The target is a dirigent protein from Oryza.

Target sequence: MARGLAVMSVLLFVLATTTKADMEGRSRPNALGNSLVPTHLHFYFHDKVTSPSPSAVRVVNPPNNTSLTFLGMVVVMDDPLTERPDPASKLVGHAQGMYVSSDQARIGFLQAMNIVLTAGSYNGSVVIVLGSNHISDIIHEMPILGGTGHFRFARGYAQARTYFLDPNGLDAIVEYNVYVFH

Starting nanobody (VHH), numbered sequentially along the chain: QVQLVESGGGSVQAGGSLRLSCAASGQIGGILAMGWFRQAPGKEREGVAALIIMKGKGYYADSVKGRFTVSLDNAKNTVYLQMNSLKPEDTALYYCAANKNGRIGPFKPEEYDYWGQGTQVTVSA

All structures and binding changes here come from computational prediction, with nothing measured at the bench.

The predicted binding outlook for G29Q+I53F is negative. These substitutions enlarge a residue in each of the nanobody's CDR1 and CDR2. Neither this mutant nor the starting sequence docks convincingly, so contacts can't explain the drop. The starting sequence remains the template, the best design so far.

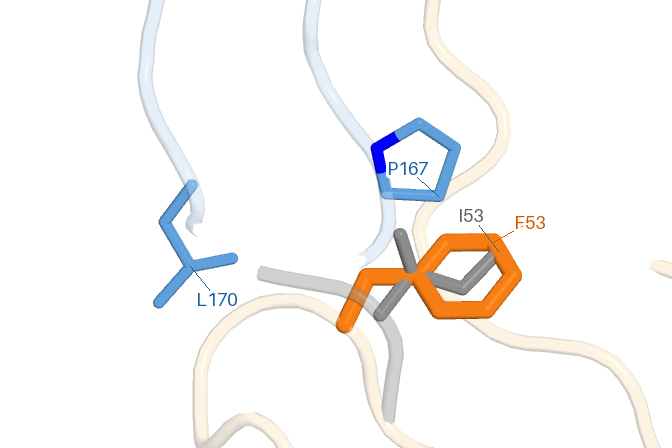
I53F near target P167 and L170, with the old binder laid onto the new pose, the old side chain gray, the new one orange and target residues blue. Only one of the repeated predictions is pictured each time, with dashes for its possible hydrogen bonds; some don't hold up in repeat predictions, and the text doesn't count them.

With G29V+I31W+I53Y, interaction with the target is predicted to be disfavoured. This adds bulk to the same loops, including two aromatic rings. The placement is again unreliable, and no single substitution can be blamed.

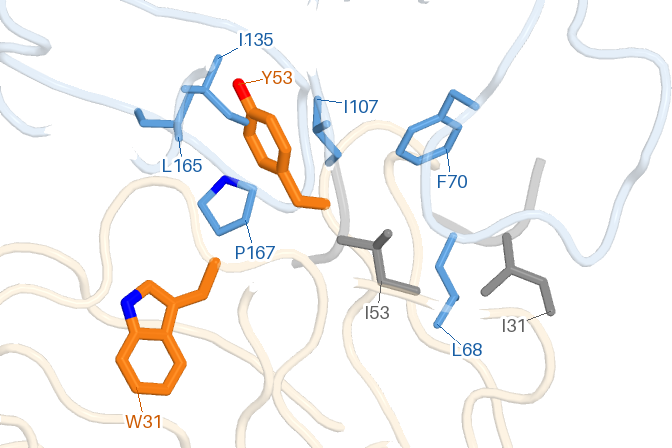
I53Y and I31W with target L68, F70, I107, I135, L165 and P167.

I53L+K57S+I104L likely leaves predicted complex formation about the same. The leucines are conservative swaps in CDR2 and CDR3, while the serine removes a CDR2 charge. No dependable binding mode emerges, and the template stays.

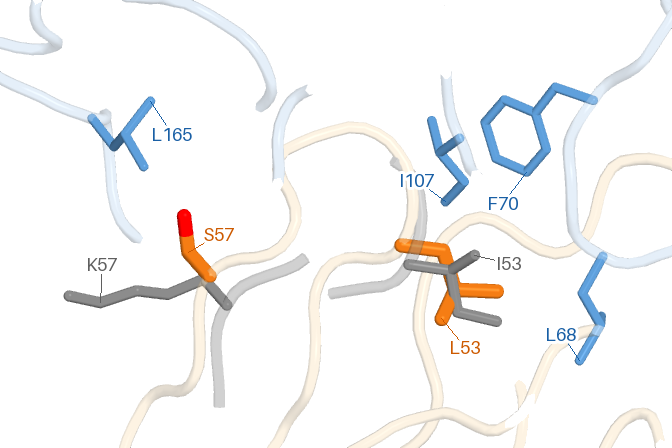
I53L and K57S with target L68, F70, I107 and L165.

For I31P+G56E+I104M, the computed outlook is negative. Proline restricts the CDR1 backbone, glutamate adds charge to CDR2, and methionine puts a more flexible side chain in CDR3. With the docking still uncertain, the cause is unknown.

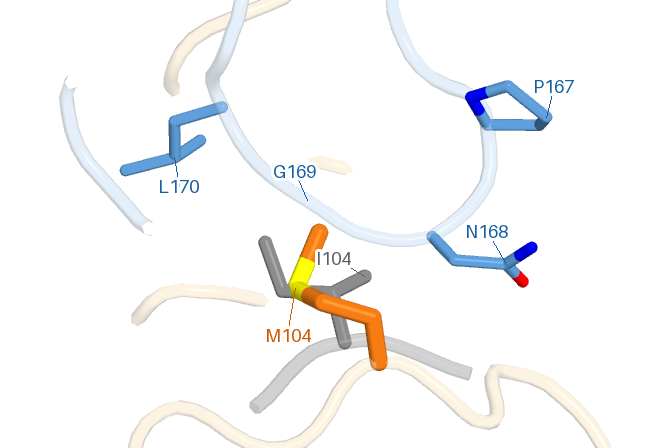
I104M with target P167, N168, G169 and L170.

Under G56L, the interaction is expected to be favoured. The nanobody now has a credible placement, with the new CDR2 leucine against target I107 and I135. Glycine has no side chain to offer these greasy loop residues, so the leucine plausibly supplies a hydrophobic anchor. This mutant becomes the template.

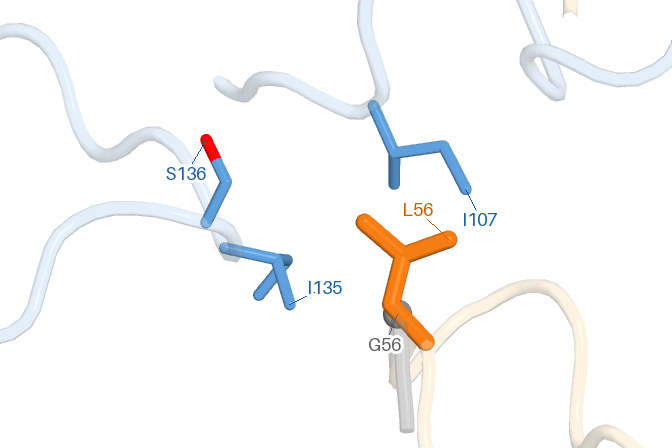
G56L with target I107, I135 and S136.

M54F likely disfavors complex formation in the model. The CDR2 methionine lies against target F70, M73, F109 and L170, and phenylalanine reaches the same residues. The contacts alone don't explain the loss, though a rigid ring may fit this hydrophobic patch less comfortably than a flexible chain.

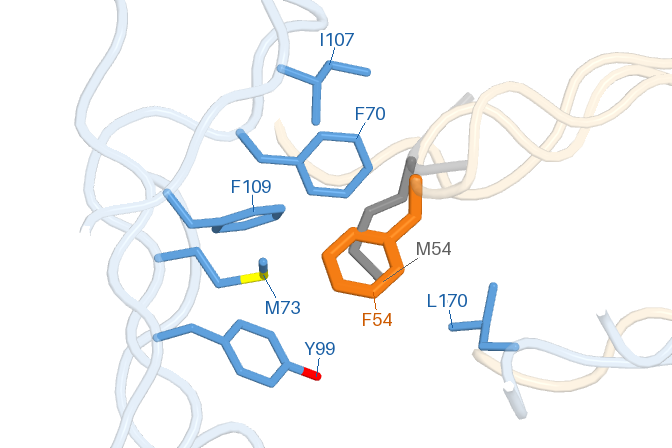
M54F with target F70, M73, F109 and L170.

The predicted outlook for G30Q+M54I is positive. In CDR1, G30 only grazed target P62 and F70, whereas glutamine rests against N61, P62 and N64 and hydrogen bonds to the P62 backbone. Binder I54 keeps target F70, M73 and F109 but gives up L170.

Elsewhere, binder G29 gains a main-chain hydrogen bond with target T66, and framework N74 gains one to the backbone of target L68. A firmer hold on this target loop may explain the improvement, although the two substitutions can't be credited separately. Both go into the template.

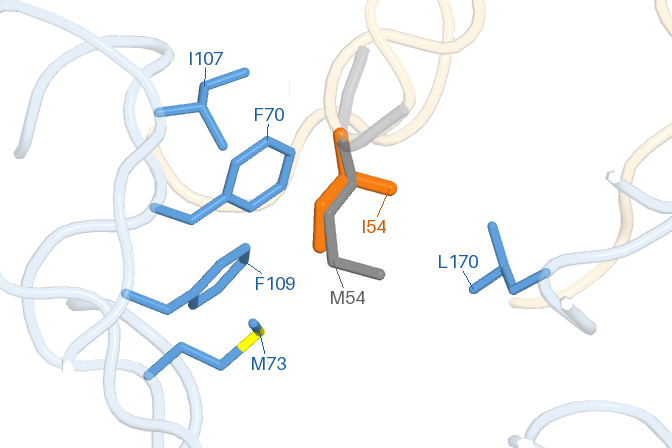
M54I with target F70, M73, F109 and L170.

With I31L+I54F, the modelled interaction is disfavoured. Binder residue 31 touches target L68 either way. F54 keeps the isoleucine's partners and adds target Y99, while binder K100 loses a hydrogen bond to target N64. An extra contact need not mean a better fit. The result agrees with M54F, though I31L could also contribute.

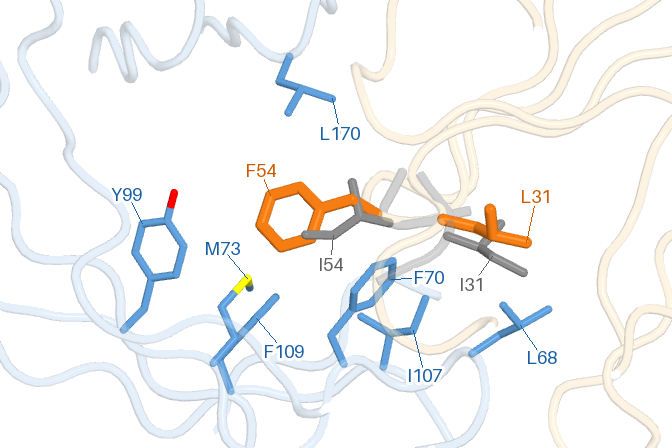
I54F and I31L with target L68, F70, M73, Y99 and F109.

I28L+G29R+I52V is predicted to strongly disfavor complex formation. In the template, CDR1 residues I28 and G29 both make main-chain hydrogen bonds with target N64, G29 also bonds to T66, and I28 leans on S67 and L68. I52, in CDR2, only brushes target L170. The mutant no longer docks reliably. Disturbing the backbone pairing is a reasonable suspect, but three things change at once.

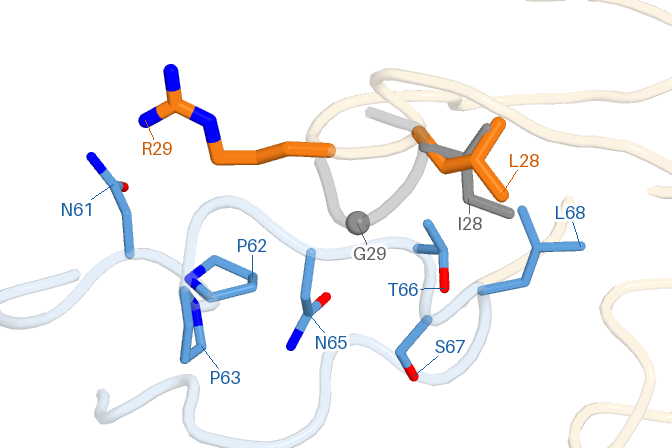
G29R and I28L beside the target loop from N61 to L68.

For L32E+K55H+Y59W, the computed outlook is strongly positive. In CDR1, L32 made little contact with target R58 and F70, while glutamate forms a salt bridge with R58. In CDR2, histidine keeps the lysine's contacts with target L165 and L170 and adds a hydrogen bond to the L170 backbone. Tryptophan retains the tyrosine's contact with target P167 and extends to L165. Binder Q30 lets go of target N61.

Each change makes chemical sense: an acid meets a base, a polar ring finds a backbone partner, and a broader ring covers more nonpolar surface. Their individual shares are unknown, and all three are carried forward.

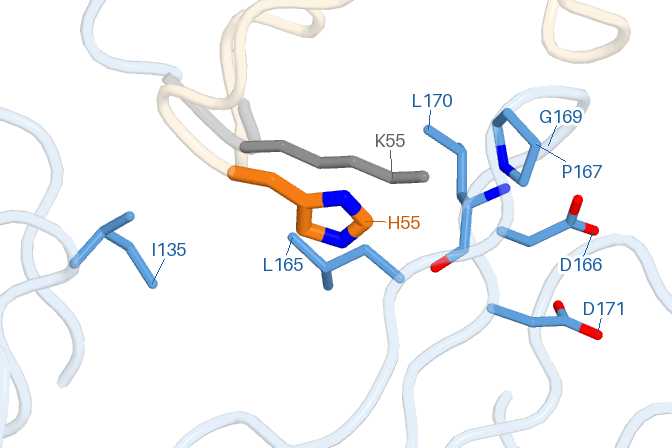
K55H with target L165, P167, G169 and L170.

Under I28F, the interaction is expected to be strongly disfavoured. Phenylalanine keeps the main-chain bond to target N64 and the contacts with S67 and L68, and adds T66. Its neighbours shift, however. Binder Q30 trades target N64 for N61, binder I31 loses target L68, and binder H55 stops resting against target L170.

Binder E32 picks up L170 and binder G102 gains a main-chain bond with target G169, but these apparently don't compensate. The ring may be too bulky for the template's arrangement.

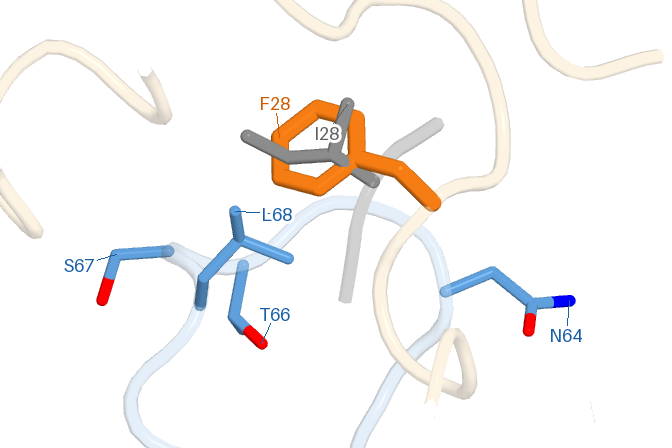
I28F with target N64, T66, S67 and L68.

I28Y likely disfavors complex formation in the model. Tyrosine makes the same contacts as phenylalanine, including the added one with target T66, without those changes elsewhere. The contacts don't account for this smaller loss, but both results suggest that the site prefers isoleucine to an aromatic ring.

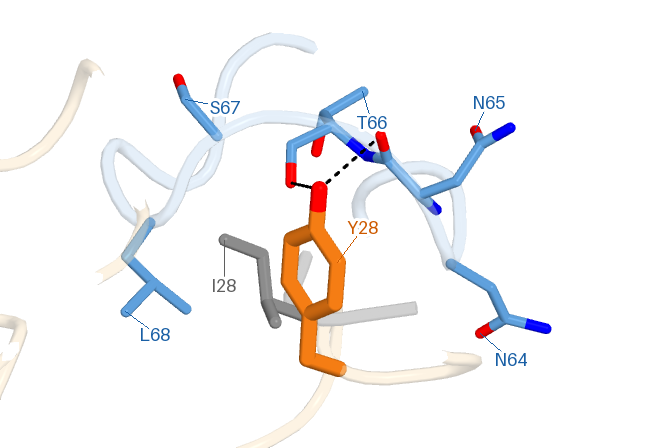
I28Y with target N64, T66, S67 and L68.

The predicted outlook for G29L is strongly negative. The template's glycine pairs its backbone with target N64 and T66, and leucine alone is enough to cost the model a trustworthy placement. Such a close approach may leave no room for a side chain, or may need a backbone conformation that glycine adopts most easily. This fits the earlier mutants carrying glutamine, valine or arginine here, although those had other substitutions too.

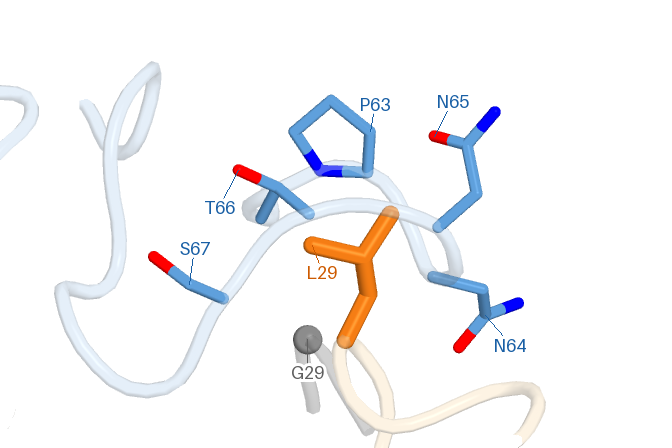
G29L laid onto the earlier design's pose, with target P63 through S67.

With I52M, the modelled interaction is essentially unaffected. Isoleucine only skims target L170, while methionine contacts P167, G169 and L170. In CDR3, I104 and G105 gain main-chain bonds with target P167, and I104 also rests against it, but binder W59 loses target L165. The gains and the loss may offset each other, and the template keeps I52.

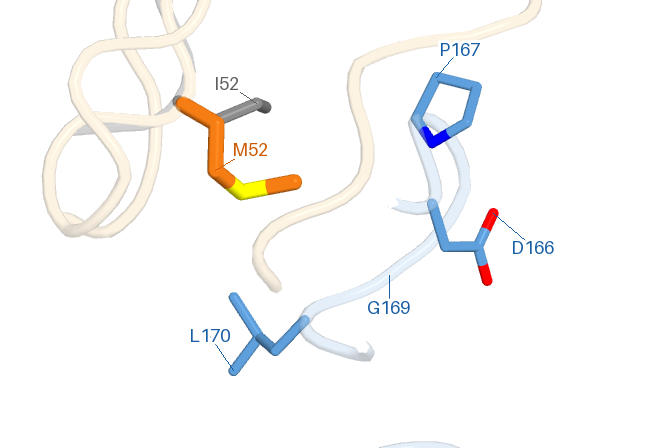
I52M with target P167, G169 and L170.

I54A is predicted to strongly disfavor complex formation. Isoleucine touches target F70, M73 and F109, but alanine reaches only F70. It probably leaves the hydrophobic patch underfilled. Taken with the phenylalanine mutants, this points to a medium-sized, non-aromatic side chain at position 54.

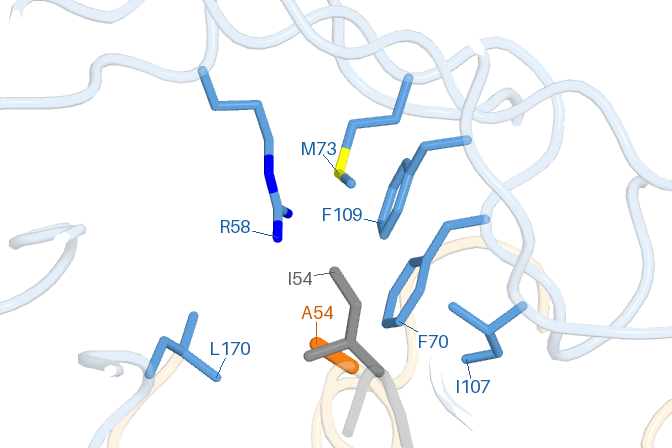
I54A with target F70, M73 and F109.

The best design overall is G30Q+L32E+M54I+K55H+G56L+Y59W. It has a confidently modelled interface and is predicted to bind far better than the starting nanobody.

Final sequence: QVQLVESGGGSVQAGGSLRLSCAASGQIGQIEAMGWFRQAPGKEREGVAALIIIHLKGWYADSVKGRFTVSLDNAKNTVYLQMNSLKPEDTALYYCAANKNGRIGPFKPEEYDYWGQGTQVTVSA

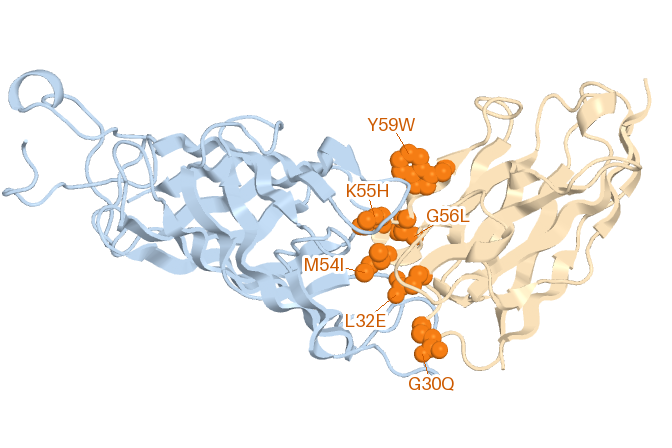
The whole final complex, with the target pale blue, the binder pale orange and side chains that differ from the start as orange spheres.

For this target, the predictions favor a binder that combines backbone pairing through CDR1 with hydrophobic contact through CDR2. In CDR1, keep I28 and G29 against the target's N64 to L68 stretch, with Q27 and Q30 beside target N64 and I31 on L68. Framework N74 and N77 support this by hydrogen bonding to the target's L68 backbone.

In CDR2, the favored design has I53 on target L68 and F70, a medium aliphatic residue at 54 for F70, M73 and F109, and leucine at 56 for I107 and I135. It also has an acid at CDR1 position 32 facing target R58, histidine at 55 bonding to the target's L170 backbone, and tryptophan at 59 over target L165 and P167, though these three are supported only as a set.

The predictions argue against a side chain at binder position 29, aromatic rings at 28 or 54, and shrinking 54 to alanine. Extra contacts around target P167 through methionine at 52 bring no clear predicted benefit.